# A nanobody against a Shewanella MarR family transcriptional regulator

Target, a MarR family transcriptional regulator from Shewanella: MENNTNDLRAVSIFINAMSNHKLSKADILLLNYLMMKYAGFEQGKNFVINQSKIAEDFALKQPNVSRSIKKLVASGLLKSEGLNTFSIDMK

Starting nanobody, numbered sequentially along the chain: QVQLQESGGGLVQPGGSLRLSCAASGTSFRIYPMGWYRQAPGKERELVASIYVLDITNYAESVEGRFTISRDNVKNTLYLQMNSLKPEDTAMYYCRDILTDSWGQGTQVTVSS

Predicted starting complex, target first:
Amino acid sequence: MENNTNDLRAVSIFINAMSNHKLSKADILLLNYLMMKYAGFEQGKNFVINQSKIAEDFALKQPNVSRSIKKLVASGLLKSEGLNTFSIDMK
Amino acid sequence: QVQLQESGGGLVQPGGSLRLSCAASGTSFRIYPMGWYRQAPGKERELVASIYVLDITNYAESVEGRFTISRDNVKNTLYLQMNSLKPEDTAMYYCRDILTDSWGQGTQVTVSS
């Protein structure tokens, strides 16, 4: 039950983000990974993003990963916490 | 920990088709990033296809248009439909839960005359 509720909440967040922002495929893949890894289930509040590992794991070019991080921050979907750390919150 | 078991590999002629399956236990697939990777002898492991929230997919250029990743969230099973197979597709194919970095043991696909 808890996982189904969190699953529905996560899907709702993605639908809202896609409706309100011009997100590329890379932006959505990155957001999905970060949300599932660091928000809700993992208890992580602030985290560092390993861009090279993400680029390798998802077969993305590293400039696309960097651009997606900046886009997610500018959109308010990812919050920069300073000192190269970030946070994401499931609403 | 998620346990992953691949099946469906085999020997097939060029131009043929195979469907790989990956049975998962202990997780819900709906929102979790999952993928198929492959490794040919003497080569590095490479991403073949991945699937994300809302069934958004990503494919390696070498397989786009020929392979289709999908999943059945009721059966917790990940699929890779491989069409128009080429000798270059010969490899051990692995299912991966990208979030937990969990891998199956692999299933061999061999494409040759």

Nothing here was measured; all structures and effects on binding are predictions.

## The CDR2 and CDR3 contacts

Given Y52H and L99Q, the model expected binding to be essentially unaltered. In the binder's CDR2, Tyr52 had rested against the target's Leu29, Asn32 and Phe58, and the smaller histidine ring kept all but Asn32. In CDR3, Leu99 had touched the target's Met36 and Lys37, while glutamine reached only Met36. Both positions apparently tolerated some polarity. The starting design remained the parent sequence, the baseline for the next variant.

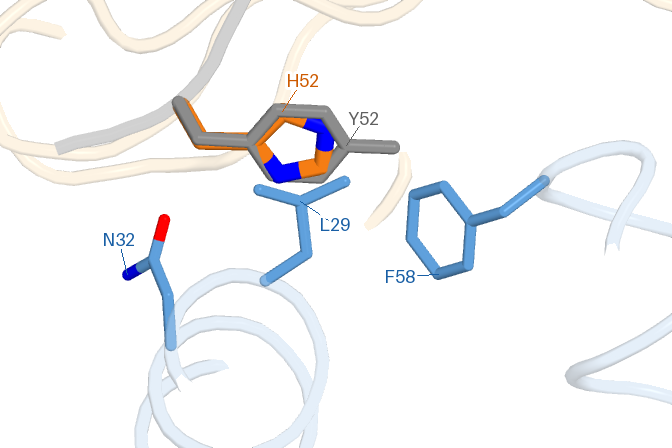
Y52H beside the target's Leu29, Asn32 and Phe58, with the old side chain gray, the new one orange and target residues blue. The close-ups each come from a single predicted structure, whose polar contacts are dashed; the text goes by what most predictions agree on, which may be fewer bonds.

The next variant carried V53Y and I98V, and was predicted to bind less readily. At CDR2 position 53, tyrosine kept valine's contact with the target's Phe14 and extended to Ala10, Met36 and Phe41. In CDR3, the shorter Val98 gave up the target's Phe58 and touched Asp57. New salt bridges formed elsewhere, but the binder's Ser28 and Ile31 let go of the target's Asp7. The bulky tyrosine may have nudged CDR1 aside, although either replacement could have been responsible. Neither was kept.

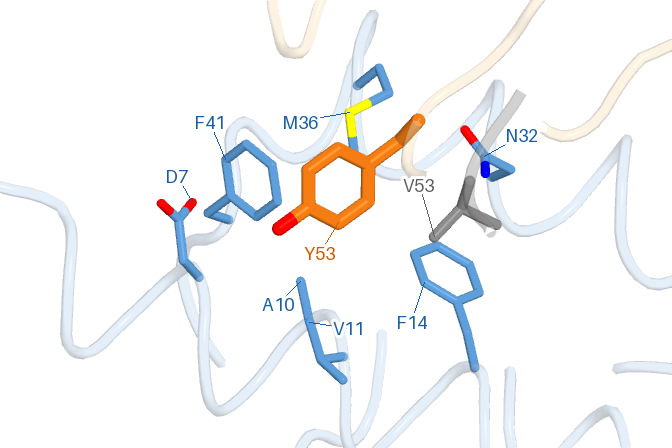
V53Y among target residues including Ala10, Phe14, Met36 and Phe41.

The predicted outcome for L99I, relative to the parent sequence, was a gain. Isoleucine retained leucine's contacts with the target's Met36 and Lys37, added Tyr33, and made a backbone hydrogen bond to Lys37, though the binder's Ile98 lost touch with the target's Phe58. Isoleucine branches closer to the backbone than leucine, a shape that probably fitted this largely nonpolar patch better. L99I entered the parent sequence.

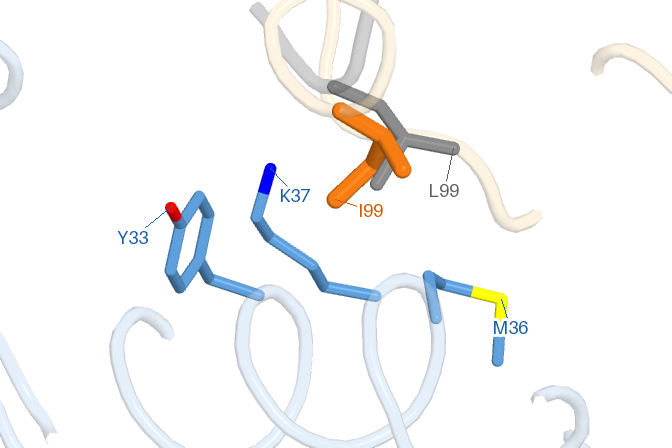
L99I against the target's Tyr33, Met36 and Lys37.

## CDR1 and CDR2 around the target's Asp7 and Asn32

With S28N and P33F, both in CDR1, the modelled binder appeared to bind far less tightly. Asn28 found no stable partner to replace serine's hydrogen bond to the target's Asp7. Phe33 touched the target's Asn32 and Met36, as proline had, but the nearby binder residue Ile31 lost its hold on Asp7, Asn32 and Met36. A large ring may have crowded the loop, though the replacements were not separated. The variant was dropped.

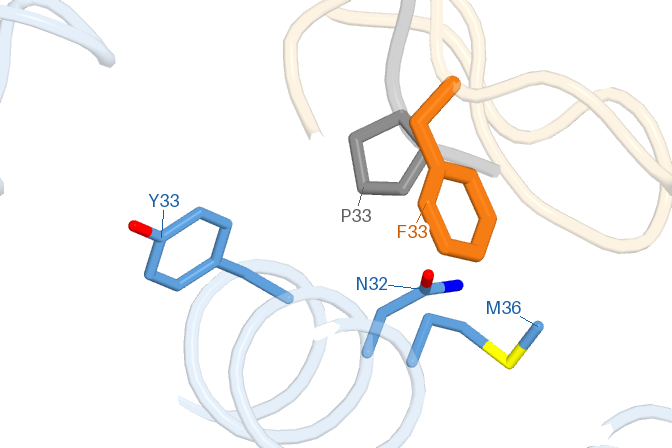
P33F near the target's Asn32, Tyr33 and Met36.

Given S28T and Y52R, the model expected greatly diminished binding. It could not place the binder reliably, so there were no new contacts to read. Threonine added a methyl group to the binder position that had bonded to the target's Asp7. Arginine put a flexible, charged chain where a ring had met the target's Leu29 and Phe58, which seems the harsher change, but that is only an inference. The parent sequence stood.

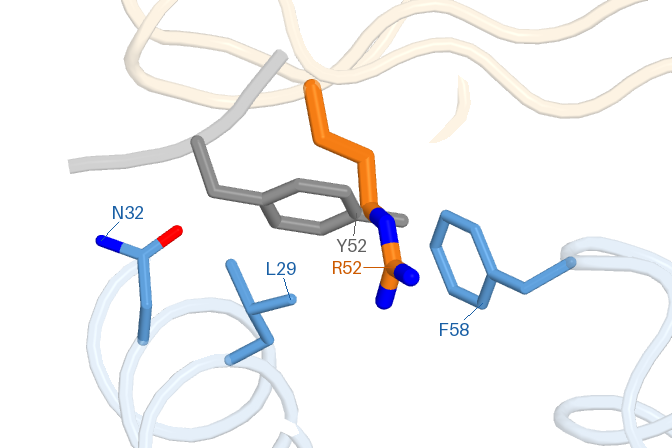
Y52R with the target's Leu29, Asn32 and Phe58.

A variant bearing P33F and N58K was predicted to bind far less readily, and its position on the target was uncertain. The binder's Asn58, in CDR2, had touched the target's Leu29 and hydrogen-bonded to the backbone of its Phe58, a geometry that a long lysine would struggle to copy. Phenylalanine at binder position 33 had now featured in separate large losses, making it suspect, although never on its own. Both replacements were discarded.

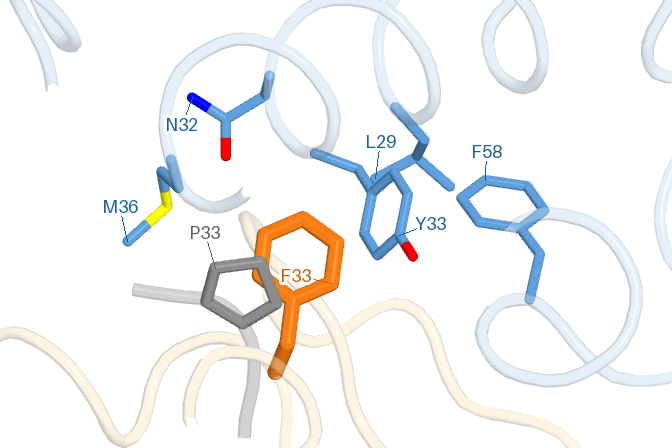
P33F with nearby target residues, including Asn32, Tyr33 and Met36.

For Y52F alone, the computed outcome was a wash. Removing the hydroxyl left the ring against the target's Leu29 and Asn32, while its contact with Phe58 lapsed. Tyrosine had shown no hydrogen bond here, so the ring was probably the useful part, in keeping with the earlier tolerance of histidine. The parent sequence kept Tyr52.

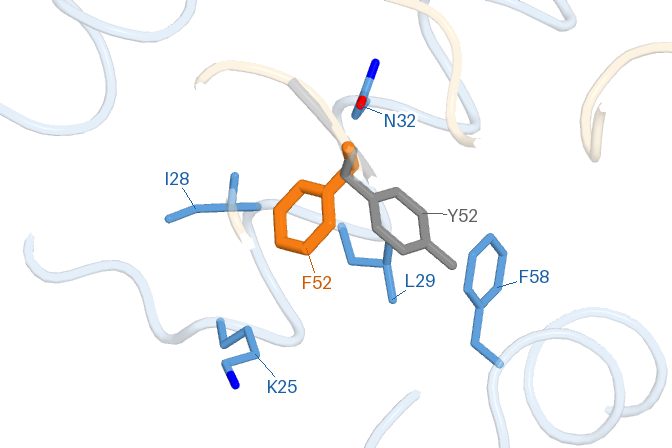
Y52F beside target residues including Leu29, Asn32 and Phe58.

## CDR1 and CDR3 along the target's Tyr33 and Met36

With T27H and I98Y, the binder appeared in the model to bind about as tightly as before. Position 27, in CDR1, had no lasting target contact with either side chain. Tyr98 kept isoleucine's contact with the target's Tyr33 and also reached Asp57 and Phe58. Meanwhile, the binder's Tyr52 lost the target's Asn32, and its Asn58 lost Leu29. Gains in CDR3 may have been cancelled in CDR2, and neither replacement was retained.

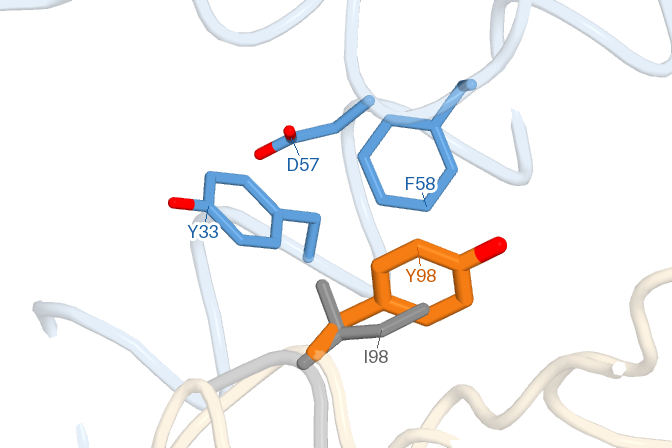
I98Y alongside the target's Tyr33, Asp57 and Phe58.

Given I31L, the model expected little change in binding. Like isoleucine, leucine at this CDR1 position lay against the target's Asp7, Ala10 and Met36 and made a backbone hydrogen bond to Asn32. The same pair of isomers had differed at position 99, but this site seemed indifferent to where the chain branched. Ile31 stayed.

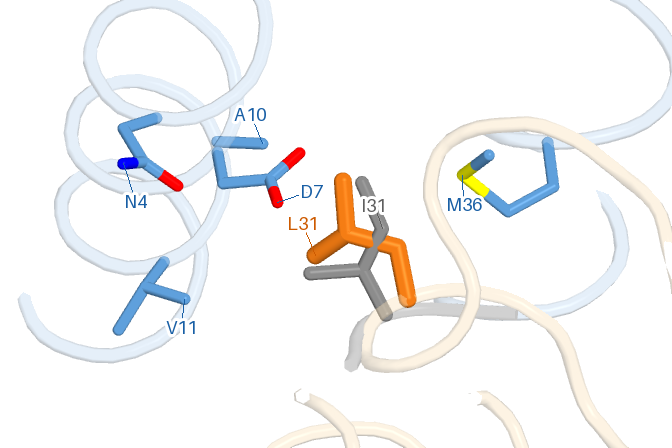
I31L among target residues including Asp7, Ala10 and Met36.

Carrying S28Y and I99Y, the binder was predicted to engage the target far less readily. Tyr28 hydrogen-bonded to the target's Asn6 instead of Asp7. Tyr99 touched only Met36, surrendering isoleucine's contacts with the target's Tyr33 and Lys37, and the binder's Pro33 came away from Asn32. Glutamine at 99 had also reached only Met36 without an evident penalty, so ring bulk or the change at 28 may have mattered more than those missing contacts. The variant was set aside.

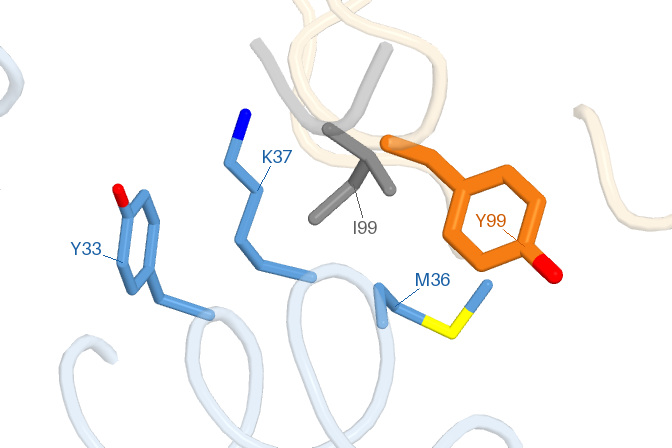
I99Y near the target's Tyr33, Met36 and Lys37.

The predicted outcome for I31Y with P33Y was a large loss. The binder's Tyr31 kept only the target's Asp7. Its Tyr33 hydrogen-bonded to the target's Asn32 and to the backbone of Leu29 and Tyr33, and also reached Phe58. However, the whole binder shifted, breaking the hydrogen bonds from its Ser28 to Asp7 and from its Val53 backbone to Asn32. The rings probably made room for themselves at the expense of the existing fit, and neither was kept.

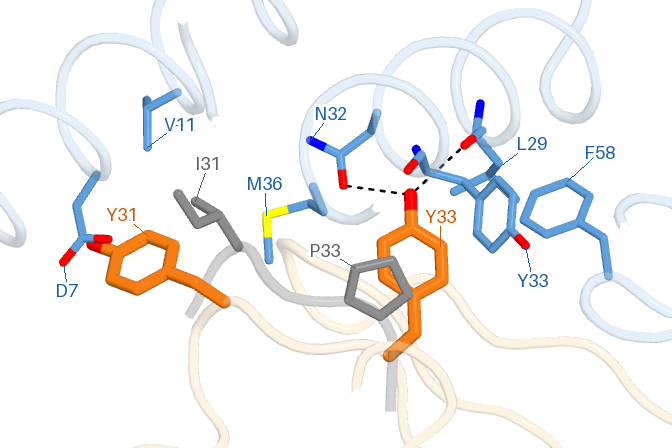
P33Y and I31Y with target residues including Asp7, Leu29, Asn32 and Tyr33.

With P33V and Y52F, the modelled binder appeared to bind more tightly. Val33 kept proline's contact with the target's Met36 but not Asn32, and Phe52 covered Leu29, Asn32 and Phe58 as tyrosine had. The binder's Tyr32 took over from Ser28 and Ile31 at the target's Asp7, forming a hydrogen bond, while its Val53 reached Val11. Since Y52F alone had been neutral, the gain probably came from valine or from the combination. Exchanging proline's constrained backbone for another compact residue may have let CDR1 resettle. Both replacements joined the parent sequence.

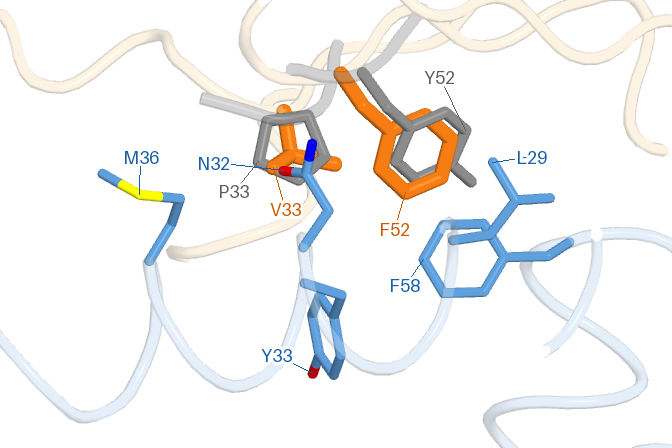
Y52F and P33V against the target's Leu29, Asn32, Tyr33, Met36 and Phe58.

Given Y32T and I99V, the model expected roughly unaltered binding. Thr32 lost tyrosine's hydrogen bond to the target's Asp7 and only grazed Met36. Val99 still touched the target's Met36 and Lys37, but lost Tyr33 and the backbone hydrogen bond. The binder's Ile31 returned to Asp7 and its Val33 met the target's Tyr33, so neighbors may have compensated for the shorter side chains. The parent sequence was unchanged.

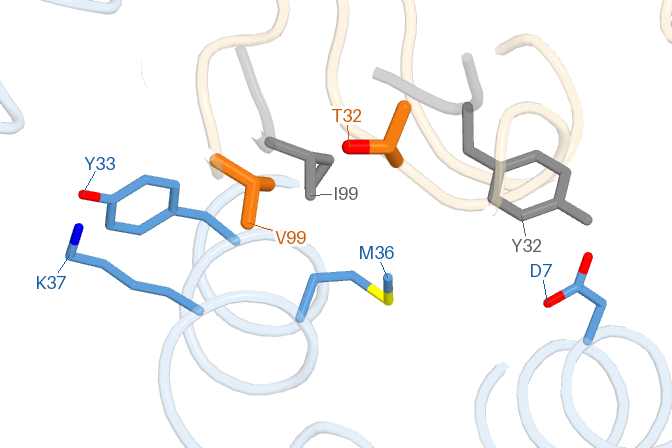
I99V and Y32T near the target's Asp7, Tyr33, Met36 and Lys37.

## CDR2 and CDR3 around the target's Phe58

A variant with S50R and I56L, both in CDR2, was predicted to bind far less readily. No trustworthy arrangement of the complex emerged. In the parent sequence, Ser50 had just brushed the target's Phe58, and Ile56 had nestled against Phe14, Met18 and Ile28. Leucine preserved that nonpolar character, so a large, charged arginine replacing the small serine was the likelier culprit, though it was not tested alone. Neither replacement was adopted.

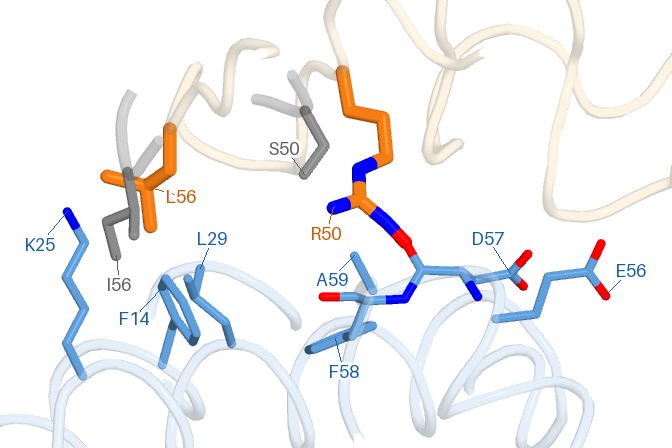
I56L and S50R with target residues including Phe14, Leu29, Asp57 and Phe58.

For F29V with I98L, the computed outcome was a gain over the parent sequence. Neither phenylalanine nor valine at CDR1 position 29 held a steady contact with the target. Leu98 kept isoleucine's contact with the target's Phe58 but released Tyr33, which the binder's Val33 now touched in place of Met36. The binder's Ile99 also lost its backbone hydrogen bond to Lys37. These contacts did not explain the improvement or show which replacement produced it. Both were carried forward.

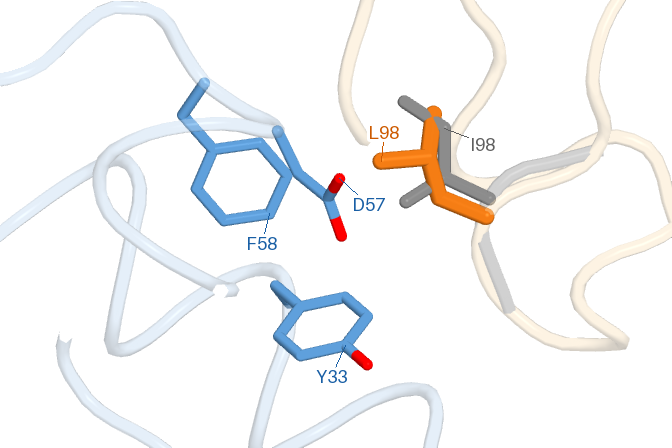
I98L beside the target's Tyr33, Asp57 and Phe58.

With L98P, the binder appeared in the model to bind far less tightly. Proline still touched the target's Phe58, but the binder settled into a different orientation. Its Tyr32 left the target's Asp7 and its Phe52 left Phe58, although Ile31 regained contacts. Proline restricts the backbone and lacks an amide hydrogen, so it probably reshaped CDR3 and displaced the other loops. Leu98 was retained.

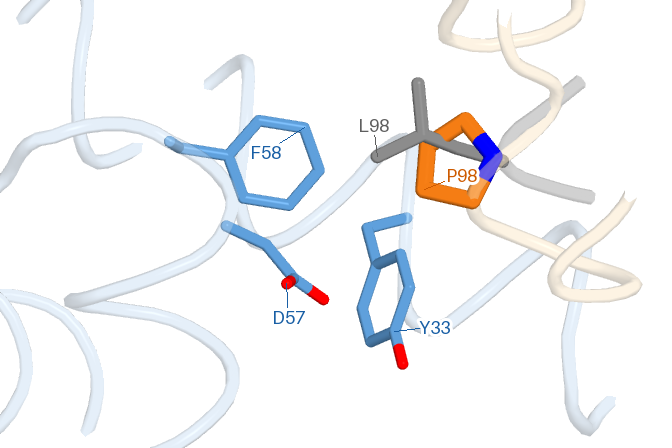
L98P beside the target's Tyr33, Asp57 and Phe58.

## The whole interface

The best design combined F29V, P33V, Y52F, I98L and L99I. It was predicted to bind far better than the starting nanobody, and its interface was modelled with confidence.

Final sequence: QVQLQESGGGLVQPGGSLRLSCAASGTSVRIYVMGWYRQAPGKERELVASIFVLDITNYAESVEGRFTISRDNVKNTLYLQMNSLKPEDTAMYYCRDLITDSWGQGTQVTVSS

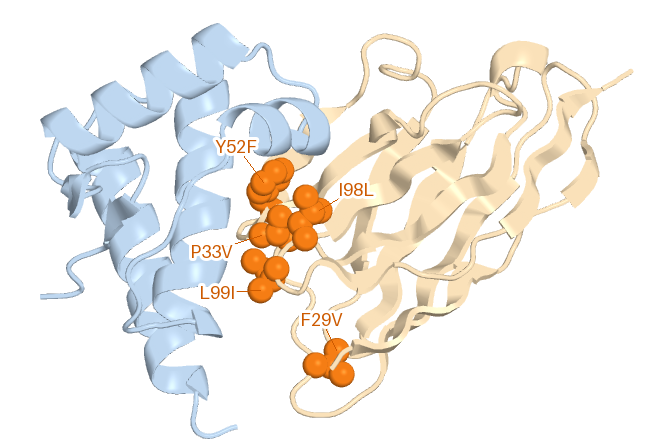
The final complex, with the target pale blue, the binder pale orange and side chains that differ from the start as orange spheres.

The predictions favored compact nonpolar side chains along the target's helical face around Tyr33, Met36, Lys37 and Phe41. Isoleucine at binder position 99 had the clearest support, having improved predicted binding on its own. Valine at 33 and leucine at 98 were each favored as part of a pair. Position 52 suited an uncharged ring against the target's Leu29, Asn32 and Phe58, with no need for a hydroxyl. The binder's Val53, Leu54 and Ile56 covered the nonpolar patch formed by the target's Val11, Phe14, Ile15 and Ile28.

Polar contacts completed the modelled interface. The binder's Arg30 and Tyr32 engaged the target's Asp7, and its Arg96 and framework Tyr37 engaged Asp57. In CDR2, the Val53 backbone bonded to the target's Asn32, the Thr57 backbone to Lys25, and Asn58 to the Phe58 backbone. Most of these were never varied alone, so their individual worth remained uncertain.

The predictions most clearly disfavored proline at binder position 98. Paired replacements also argued against aromatic rings at 33, tyrosine at 53 or 99, long positive side chains at 50, 52 or 58, and the replacements tried at Ser28. Overall, they favored modest adjustments of nonpolar shape that let all three loops rest on the target together.